# Substitutions in an antibody Fv against a DNA repair methyltransferase

The target was methylated-DNA--[protein]-cysteine S-methyltransferase from Echinimonadaceae.

Target sequence: MLNRSDITSCWGRWQLTDDGTDILALDYWPQMSSNSQASKLALQAQAQLDAYVADANFQFDLPLRPVGTEFQCRVWHHLQQIPVGEVQSYGDVAGLLGSAARAVGGACRRNPIPLFIPCHRIVAKQSIGGFSGHTSGQQIDLKTALLQHEKAWQYGR

Starting Fv, with each chain numbered sequentially: VH: QVQLVQSGAEVKKPGSSVKVSCKASGYTFSSDAIEWVRQAPGQGLEWMGIIIPGVGVADYNQRFKGRVTITADESTSTAYMELSSLRSEDTAVYYCAREDSRGPYAMDLWGQGTLVTVSS VL: DIVMTQTPLSLSVTPGQPASISCRSSQSLLKLFFNDSLHWYLQKPGQSPQLLIYEVSNRFSGVPDRFSGSGSGTDFTLKISRVEAEDVGVYYCMQDVRKPYTFGQGTKLEIK

Structure prediction before any mutation:
């Protein structure tokens, strides 16, 4: 049985999906809310998100089970190893995984649990933008806010 | 040559089941998701579900309310879609399609379609 | 479910003239940090659908540069700068941001 719960942050509202054991998805969904009571996992996720908001160095410790192809899972596992305050390029990750930047970018796009699987820590070589993606707009504003919160993106470096 | 080849047309009675096969060749079957889409005569496209090969996990459009089962056999590089409790409105062409996880992340390769006719 | 609404549903165009097809979604198709999850397919008469444009504006391999896609959020457009006889068929927009994935109703393009 799947539970869908709302969790909130200063950056907006999210819908968390879990199966009672593991978190399966996190959606940034400011218009739609769940009518159900928060699940046990959603309460844990909310508490940790609050801690992360208060201190960017807080490390999430949540049971995640993202579903995808073998390659997607390898990318998502690698993303979880990128520390707060650091970024990697799509090309650097591709080199480490024996793949191409476009394939890494696609896997990041399919990330079912953004934020907890930190796809925001992958950037293009000289810009914050996603692969083939936007360099401005609401989505980039959120990515910028997260990276600035983590002190991972600065000019002139 | 990269292709998806589906089983042949079928004529079925109401209340029966149909199982359509989709055989992949020319690429690594377990690398990419397989999606199923149907099209009733003269109508638009309707998404039925998706399977992630290798993991064997499928997800369905709830509109079919458990009448659809999607499976994959890696040893034969073949995906299957089974639709049970057939009704006349299930008369359609059924397509399988690949979502390329290393390319456009969209249905870039389609089978030829399988006409299923449900009539008494 | 996200409803995808195409306009017009039918379009008759003189060869060499431009065409424009609109697709509007009932919910935002924004994919966090990435391009919107909106794709265009063409189904030529008697054929399976084929991918035309993915992620709003990227032409799939082999698609002529007279095809272009644009838009964001809930409003998207497919344009053909100069319609040719081979462009006849039904055009579908499609979202894959939320399951169930959904298509627009289709826009039939005919040559006048």
């Amino acid at each position: 049985m799947l539970n869908r719960s709302d969790i909130t942050s200063c950056w907006g509202r999210w819908q968390l999906t879990d199966d009672g054991t593991d978190i399966l998805a996190l959606d940034y969904w400011p218009q739609m809310s769940s009518n159900s009571q928060a699940s046990k996992l959603a309460l844990q996720a909310q508490a940790q998100l609050d801690a992360y908001v208060a201190d960017a160095n807080f490390q999430f410790d949540l049971p995640l089970r993202p579903v995808g192809t073998e390659f997607q899972c390898r990318v998502w596992h690698h993303l979880q190893q990128i520390p707060v305050g650091e970024v990697q390029s799509y090309g650097d990750v591709a080199g480490l995984l024996g793949s191409a930047a476009r394939a890494v970018g696609g896997a990041c796009r399919r990330n079912p649990i953004p934020l907890f699987i930190p796809c925001h820590r992958i950037v293009a070589k000289q810009s914050i933008g996603g692969f083939s993606g936007h360099t401005s707009g609401q989505q980039i504003d959120l990515k910028t806010a997260l990276l600035q919160h983590e002190k991972a993106w600065q000019y002139g470096r | 040559q990269v292709q998806l080849v589906q089983s042949g047309a079928e004529v079925k009675k109401p209340g029966s089941s149909v199982k359509v096969s989709c055989k992949a060749s020319g690429y690594t079957f377990s690398s990419d998701a397989i999606e199923w889409v149907r099209q009733a005569p003269g109508q638009g496209l309707e998404w039925m579900g998706i399977i992630i090969p290798g993991v064997g996990v499928a997800d369905y459009n709830q509109r079919f309310k458990g009448r659809v089962t999607i499976t994959a056999d890696e040893s034969t590089s073949t995906a299957y879609m089974e639709l049970s409790s057939l009704r006349s409105e299930d008369t359609a062409v059924y397509y399988c399609a690949r979502e390329d996880s290393r390319g456009p992340y969209a249905m870039d390769l389609w089978g030829q379609g399988t006409l299923v006719t449900v009539s008494s | 479910d996200i409803v995808m609404t195409q306009t017009p549903l039918s379009l008759s165009v003189t060869p060499g003239q431009p065409a424009s097809i609109s697709c509007r979604s009932s919910q935002s198709l924004l994919k966090l940090f990435f391009n919107d999850s909106l794709h265009w397919y063409l189904q030529k008469p008697g054929q399976s659908p084929q991918l035309l444009i993915y992620e709003v504006s990227n032409r799939f391999s082999g698609v002529p540069d007279r095809f272009s896609g644009s838009g964001s959020g809930t409003d998207f457009t497919l344009k053909i700068s100069r319609v040719e006889a081979e462009d006849v068929g039904v055009y579908y927009c499609m979202q894959d941001v939320r399951k169930p994935y959904t298509f627009g109703q289709g826009t039939k393009l005919e040559i006048k």

All structures and binding changes described here were predicted by computation, not measured.

## Variant 1: heavy V57L and heavy Y105W

Together, these substitutions sharply lowered predicted affinity. Heavy V57 had rested against target V67. Heavy Y105, in CDR-H3, had lain against target Q72, G106 and R110 and hydrogen-bonded to the backbone of target A107.

The variant could not be placed reliably on the target. The larger side chains may have fitted poorly, but neither was tested alone. The starting design remained the current lead.

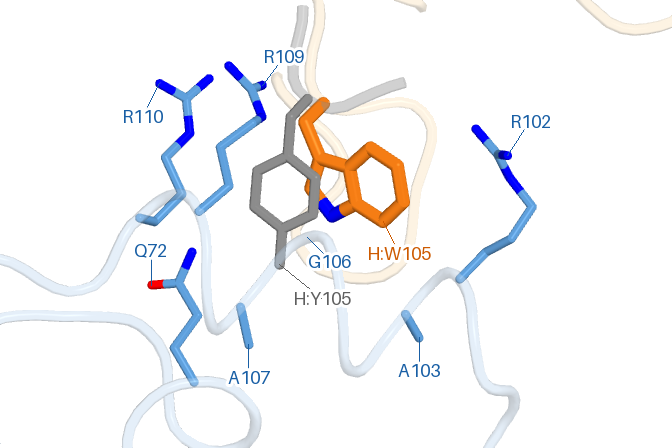
Heavy Y105W, with the old side chain gray, the new one orange and target residues, including Q72, A107 and R110, blue. Dashes in these pictures mark polar contacts in a single prediction; a bond that most other predictions lack is treated as absent in the text.

## Variant 2: light K99R

The model suggested that light K99R hindered recognition of the target, and it was dropped. The lysine, in CDR-L3, had made no lasting target contact, and the arginine variant had no dependable binding geometry. The charge was conserved, and the contacts did not explain the loss.

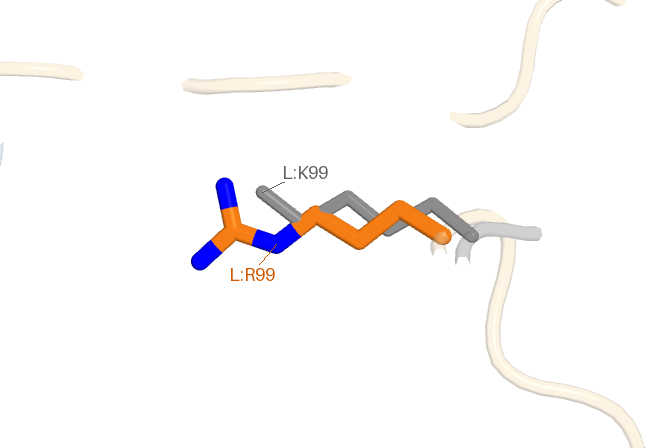
Light K99R, with no target residue near enough to draw.

## Variant 3: heavy R102N

Heavy R102N left the Fv a weaker predicted binder. This CDR-H3 arginine had packed against target F71 while lying near the like charge of target R74. Asparagine would remove that repulsion but may have been too short to preserve the packing. The modelled complex was too uncertain to confirm this, and arginine stayed.

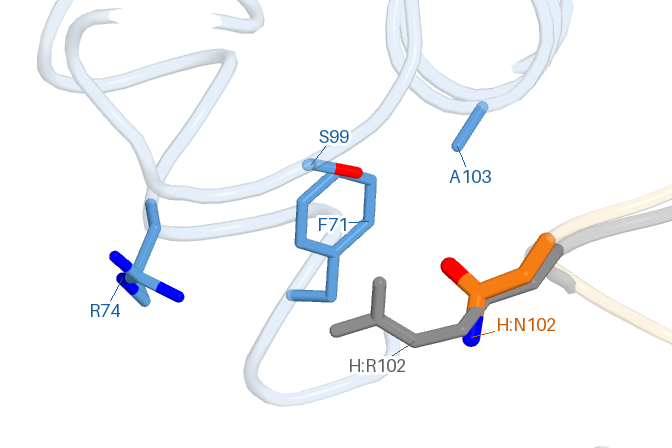
Heavy R102N near target F71 and R74.

## Variant 4: light R98G

The predicted consequence of light R98G was roughly preserved binding. The CDR-L3 arginine had leaned on target W29, whereas glycine made no persistent contact. That packing therefore seemed to contribute little in this design. The current lead was unchanged.

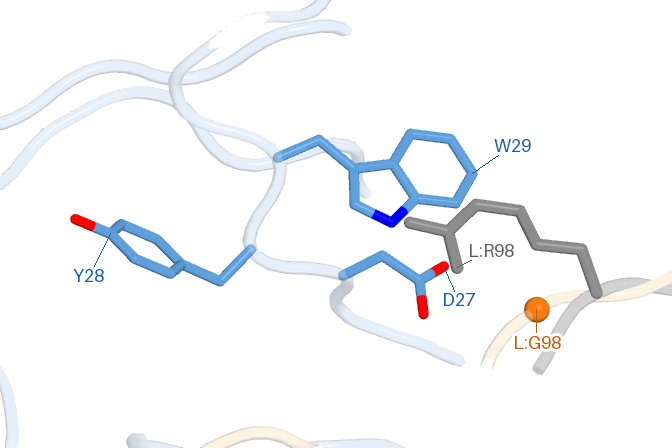
Light R98G beside target D27, Y28 and W29.

## Variant 5: light Q27R

With light Q27R, the Fv was expected to bind about equally well. In CDR-L1, glutamine had touched target W29, and arginine lay against target Q31 instead. One modest contact apparently replaced another, and the substitution was not carried forward.

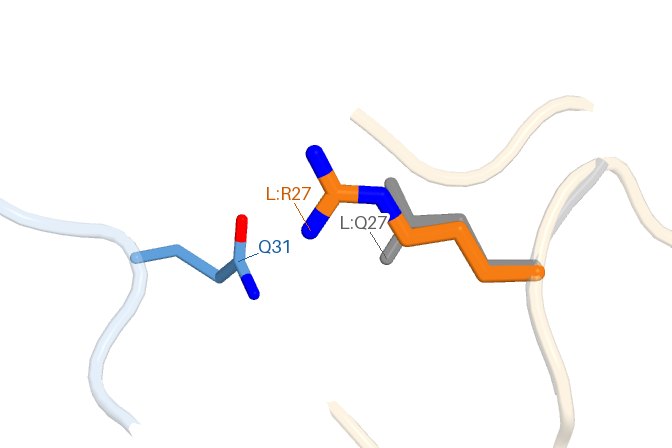
Light Q27R near target Q31, with the old binder superimposed on the new pose.

## Variant 6: heavy S31F

Heavy S31F lowered computed affinity and was set aside. The small CDR-H1 serine had only grazed target T69. With phenylalanine, no convincing arrangement of the complex emerged, so a poor fit of the bulky ring at this edge was only a possible explanation.

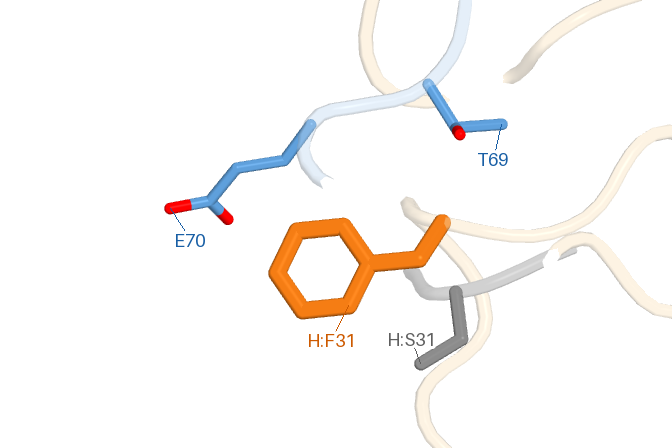
Heavy S31F beside target T69 and E70.

## Variant 7: heavy P104D

The model suggested that heavy P104D enhanced recognition, and this variant became the current lead. Neither proline nor aspartate held a steady target contact. However, neighboring heavy Y105 gained packing against target A103 and A107 and a hydrogen bond to the A103 backbone, while light E55 lost its packing against target R109.

Proline restricts the backbone, so replacing it may have let CDR-H3 settle more favorably. A negative charge may also have suited this arginine-rich face of the target.

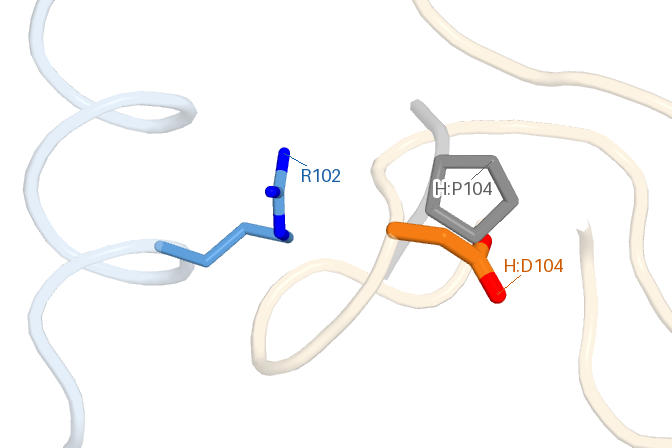
Heavy P104D near target R102.

## Variant 8: heavy G103R and light L32I

This pair left the Fv a weaker predicted binder than the current lead, and neither substitution was kept. Heavy G103 had brushed target R102 and A103, while arginine brushed only R102. Light I32 kept the leucine's contacts with target Y28, P114 and Q139 and added W14 and L142.

Elsewhere, heavy D104 gained a salt bridge to target R109, but heavy Y105 lost its hold on target A103 and G106. Placing a positive charge near target R102 may have been costly, although the pairing obscured each substitution's share.

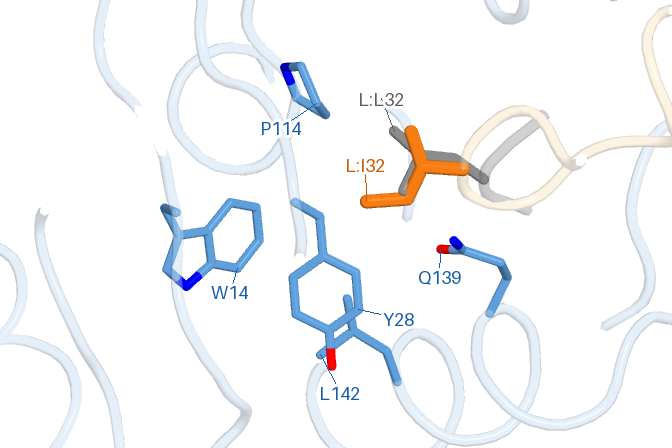
Light L32I among target W14, Y28, P114, Q139 and L142.

## Variant 9: heavy T28I and heavy Y105D

With both substitutions made, the Fv was expected to bind better, and it became the current lead. Heavy position 28 had no stable target contact before or after. At heavy position 105, aspartate gave up the tyrosine's contacts with target A103 and A107 but formed salt bridges with target R109 and R110, along with backbone hydrogen bonds to both.

Heavy S101 also gained a hydrogen bond to target T69 and packing against T69 and Q72, while light E55 lost a salt bridge to target R102. Pairing an acid with adjacent arginines was the likeliest source of the gain, though a contribution from heavy T28I could not be excluded.

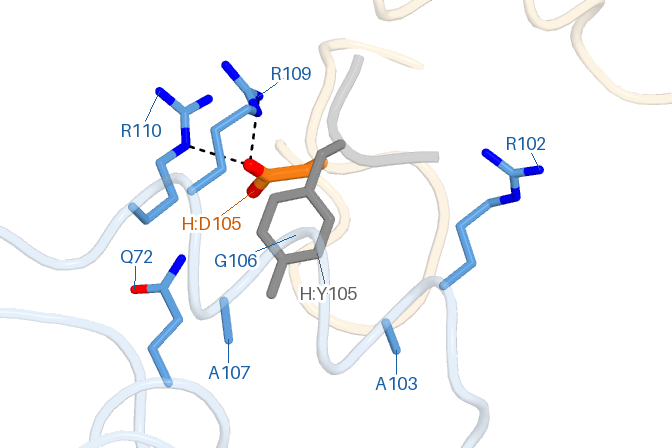
Heavy Y105D with target residues including A103, A107, R109 and R110.

## Variant 10: heavy R102Y

Heavy R102Y greatly lowered predicted affinity, so arginine was retained. Tyrosine still packed against target F71 and removed the repulsion with target R74, leaving the loss unexplained by the contacts. Since asparagine had also fared poorly, something particular to arginine, perhaps its long, flexible reach, seemed to matter.

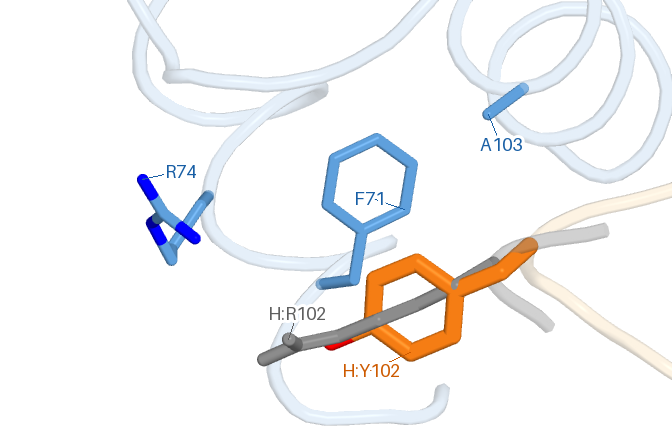
Heavy R102Y near target F71, R74 and A103.

## Variant 11: light L32I

The model suggested that light L32I on its own hindered recognition, and leucine stayed. Both isomers contacted target W14, Y28, P114 and L142. Isoleucine branches closer to the backbone, which may have suited this hydrophobic patch or the CDR-L1 conformation less well. The same effect could have contributed in variant 8.

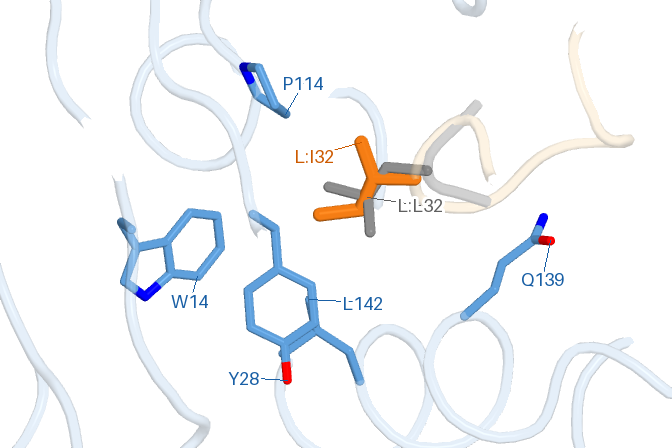
Light L32I against target W14, Y28, P114 and L142.

## Variant 12: light L30F and light R98H

These substitutions left the Fv a much weaker predicted binder and were discarded. Light F30 kept the leucine's contact with target Q139 and also reached Q138, while light K31 gained a hydrogen bond to the backbone of target R109.

In the current lead, light R98 had formed a salt bridge with target D27 and packed against W29; histidine did neither. Those losses or the bulkier ring at light position 30 could have outweighed the new contacts.

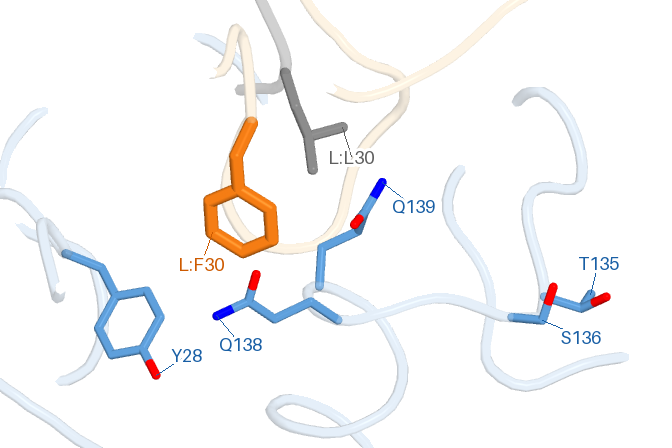
Light L30F with target residues including Y28, Q138 and Q139.

## Variant 13: light R98I and light Y101Q

The computed consequence of this CDR-L3 pair was severely weakened binding, and the current lead stood. Light R98 had engaged target D27 and W29, and light Y101 had just reached target R110. Isoleucine cannot form a salt bridge and glutamine lacks the aromatic ring, but without a trustworthy structure or separate tests, neither could be singled out.

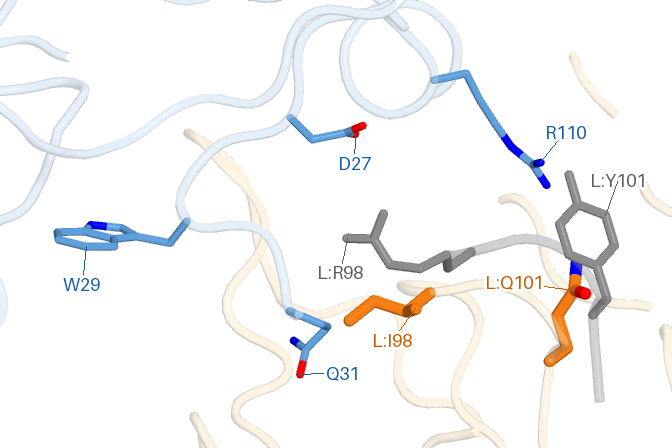
Light R98I and light Y101Q with target D27, W29, Q31 and R110.

## Variant 14: heavy D100N

With heavy D100N, the Fv was expected to bind better, making this variant the current lead. Neither residue contacted the target consistently, but heavy R102 no longer sat close to the like charge of target R74. Exchanging an acid for a neutral amide of similar size may have adjusted CDR-H3 and eased that repulsion while keeping the arginine.

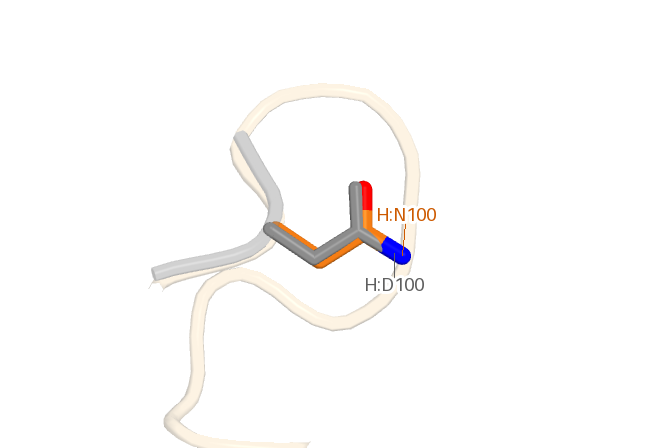
Heavy D100N, with no target residue close enough to show.

## Variant 15: heavy I52S and light Y54L

These substitutions steeply lowered modelled affinity and were not adopted. Heavy I52, in CDR-H2, had covered target loop residues V67, G68 and T69, whereas serine only skimmed the last two. Light Y54, in the framework, had packed against target R102, which leucine scarcely reached. Light E55 also lost packing against target R109. Both smaller side chains gave up contact, so either could have driven the decline.

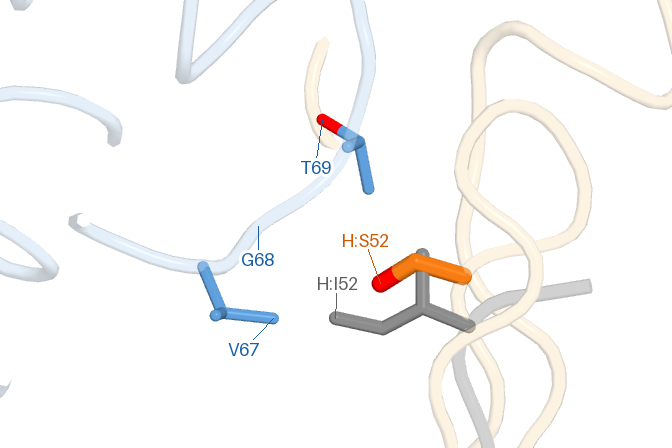
Heavy I52S beside target V67, G68 and T69.

## Variant 16: light L30F

The model suggested that light L30F alone strongly hindered recognition, and leucine was kept. Both side chains rested on target Q139, but the variant lost a hydrogen bond between light Y101 and target R110. The larger ring may have shifted how the light chain sat. This substitution might therefore also have accounted for the loss in variant 12.

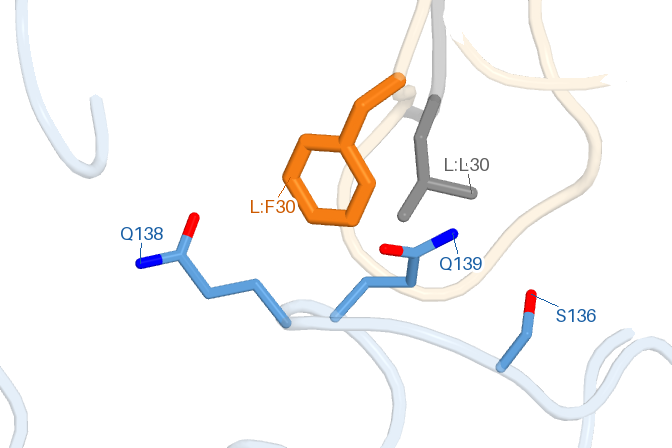
Light L30F near target S136, Q138 and Q139.

## The final design

Variant 14 was the best overall, carrying heavy T28I, D100N, P104D and Y105D with an unchanged light chain. It was predicted to bind far better than the starting Fv, and its interface was modelled with confidence.

Final sequence: VH: QVQLVQSGAEVKKPGSSVKVSCKASGYIFSSDAIEWVRQAPGQGLEWMGIIIPGVGVADYNQRFKGRVTITADESTSTAYMELSSLRSEDTAVYYCARENSRGDDAMDLWGQGTLVTVSS VL: DIVMTQTPLSLSVTPGQPASISCRSSQSLLKLFFNDSLHWYLQKPGQSPQLLIYEVSNRFSGVPDRFSGSGSGTDFTLKISRVEAEDVGVYYCMQDVRKPYTFGQGTKLEIK

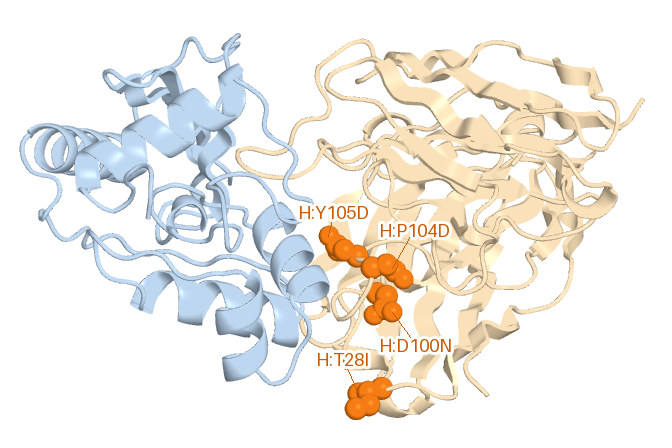
The whole final complex, with the target pale blue, the binder pale orange and the side chains that differ from the start as orange spheres.

## What this target wanted from a binder

The predictions favored acidic side chains around target R109 and R110. Heavy D105 and light D96 formed salt bridges with both, supported by light E55 at target R109 and heavy E99 at target R110. Within CDR-H3, they also favored aspartate at heavy 104 and asparagine at heavy 100, apparently through indirect effects, and arginine at heavy 102 against target F71.

Around that charged center, the favored design relied on hydrophobic packing: heavy I52 on the target V67–T69 loop, light L30 on target Q139, light L32 on target Y28, P114 and L142, and light Y54 on target R102. Light F33 and F34 added aromatic contacts around target C119, though neither was varied. Light positions 27 and 98 tolerated the single substitutions tried in the starting design.

The predictions disfavored phenylalanine at light 30 or heavy 31, asparagine or tyrosine at heavy 102, and shrinking heavy I52 and light Y54 together. Even the conservative light L32I and K99R were unfavorable, suggesting that side-chain shape mattered alongside charge and hydrophobicity.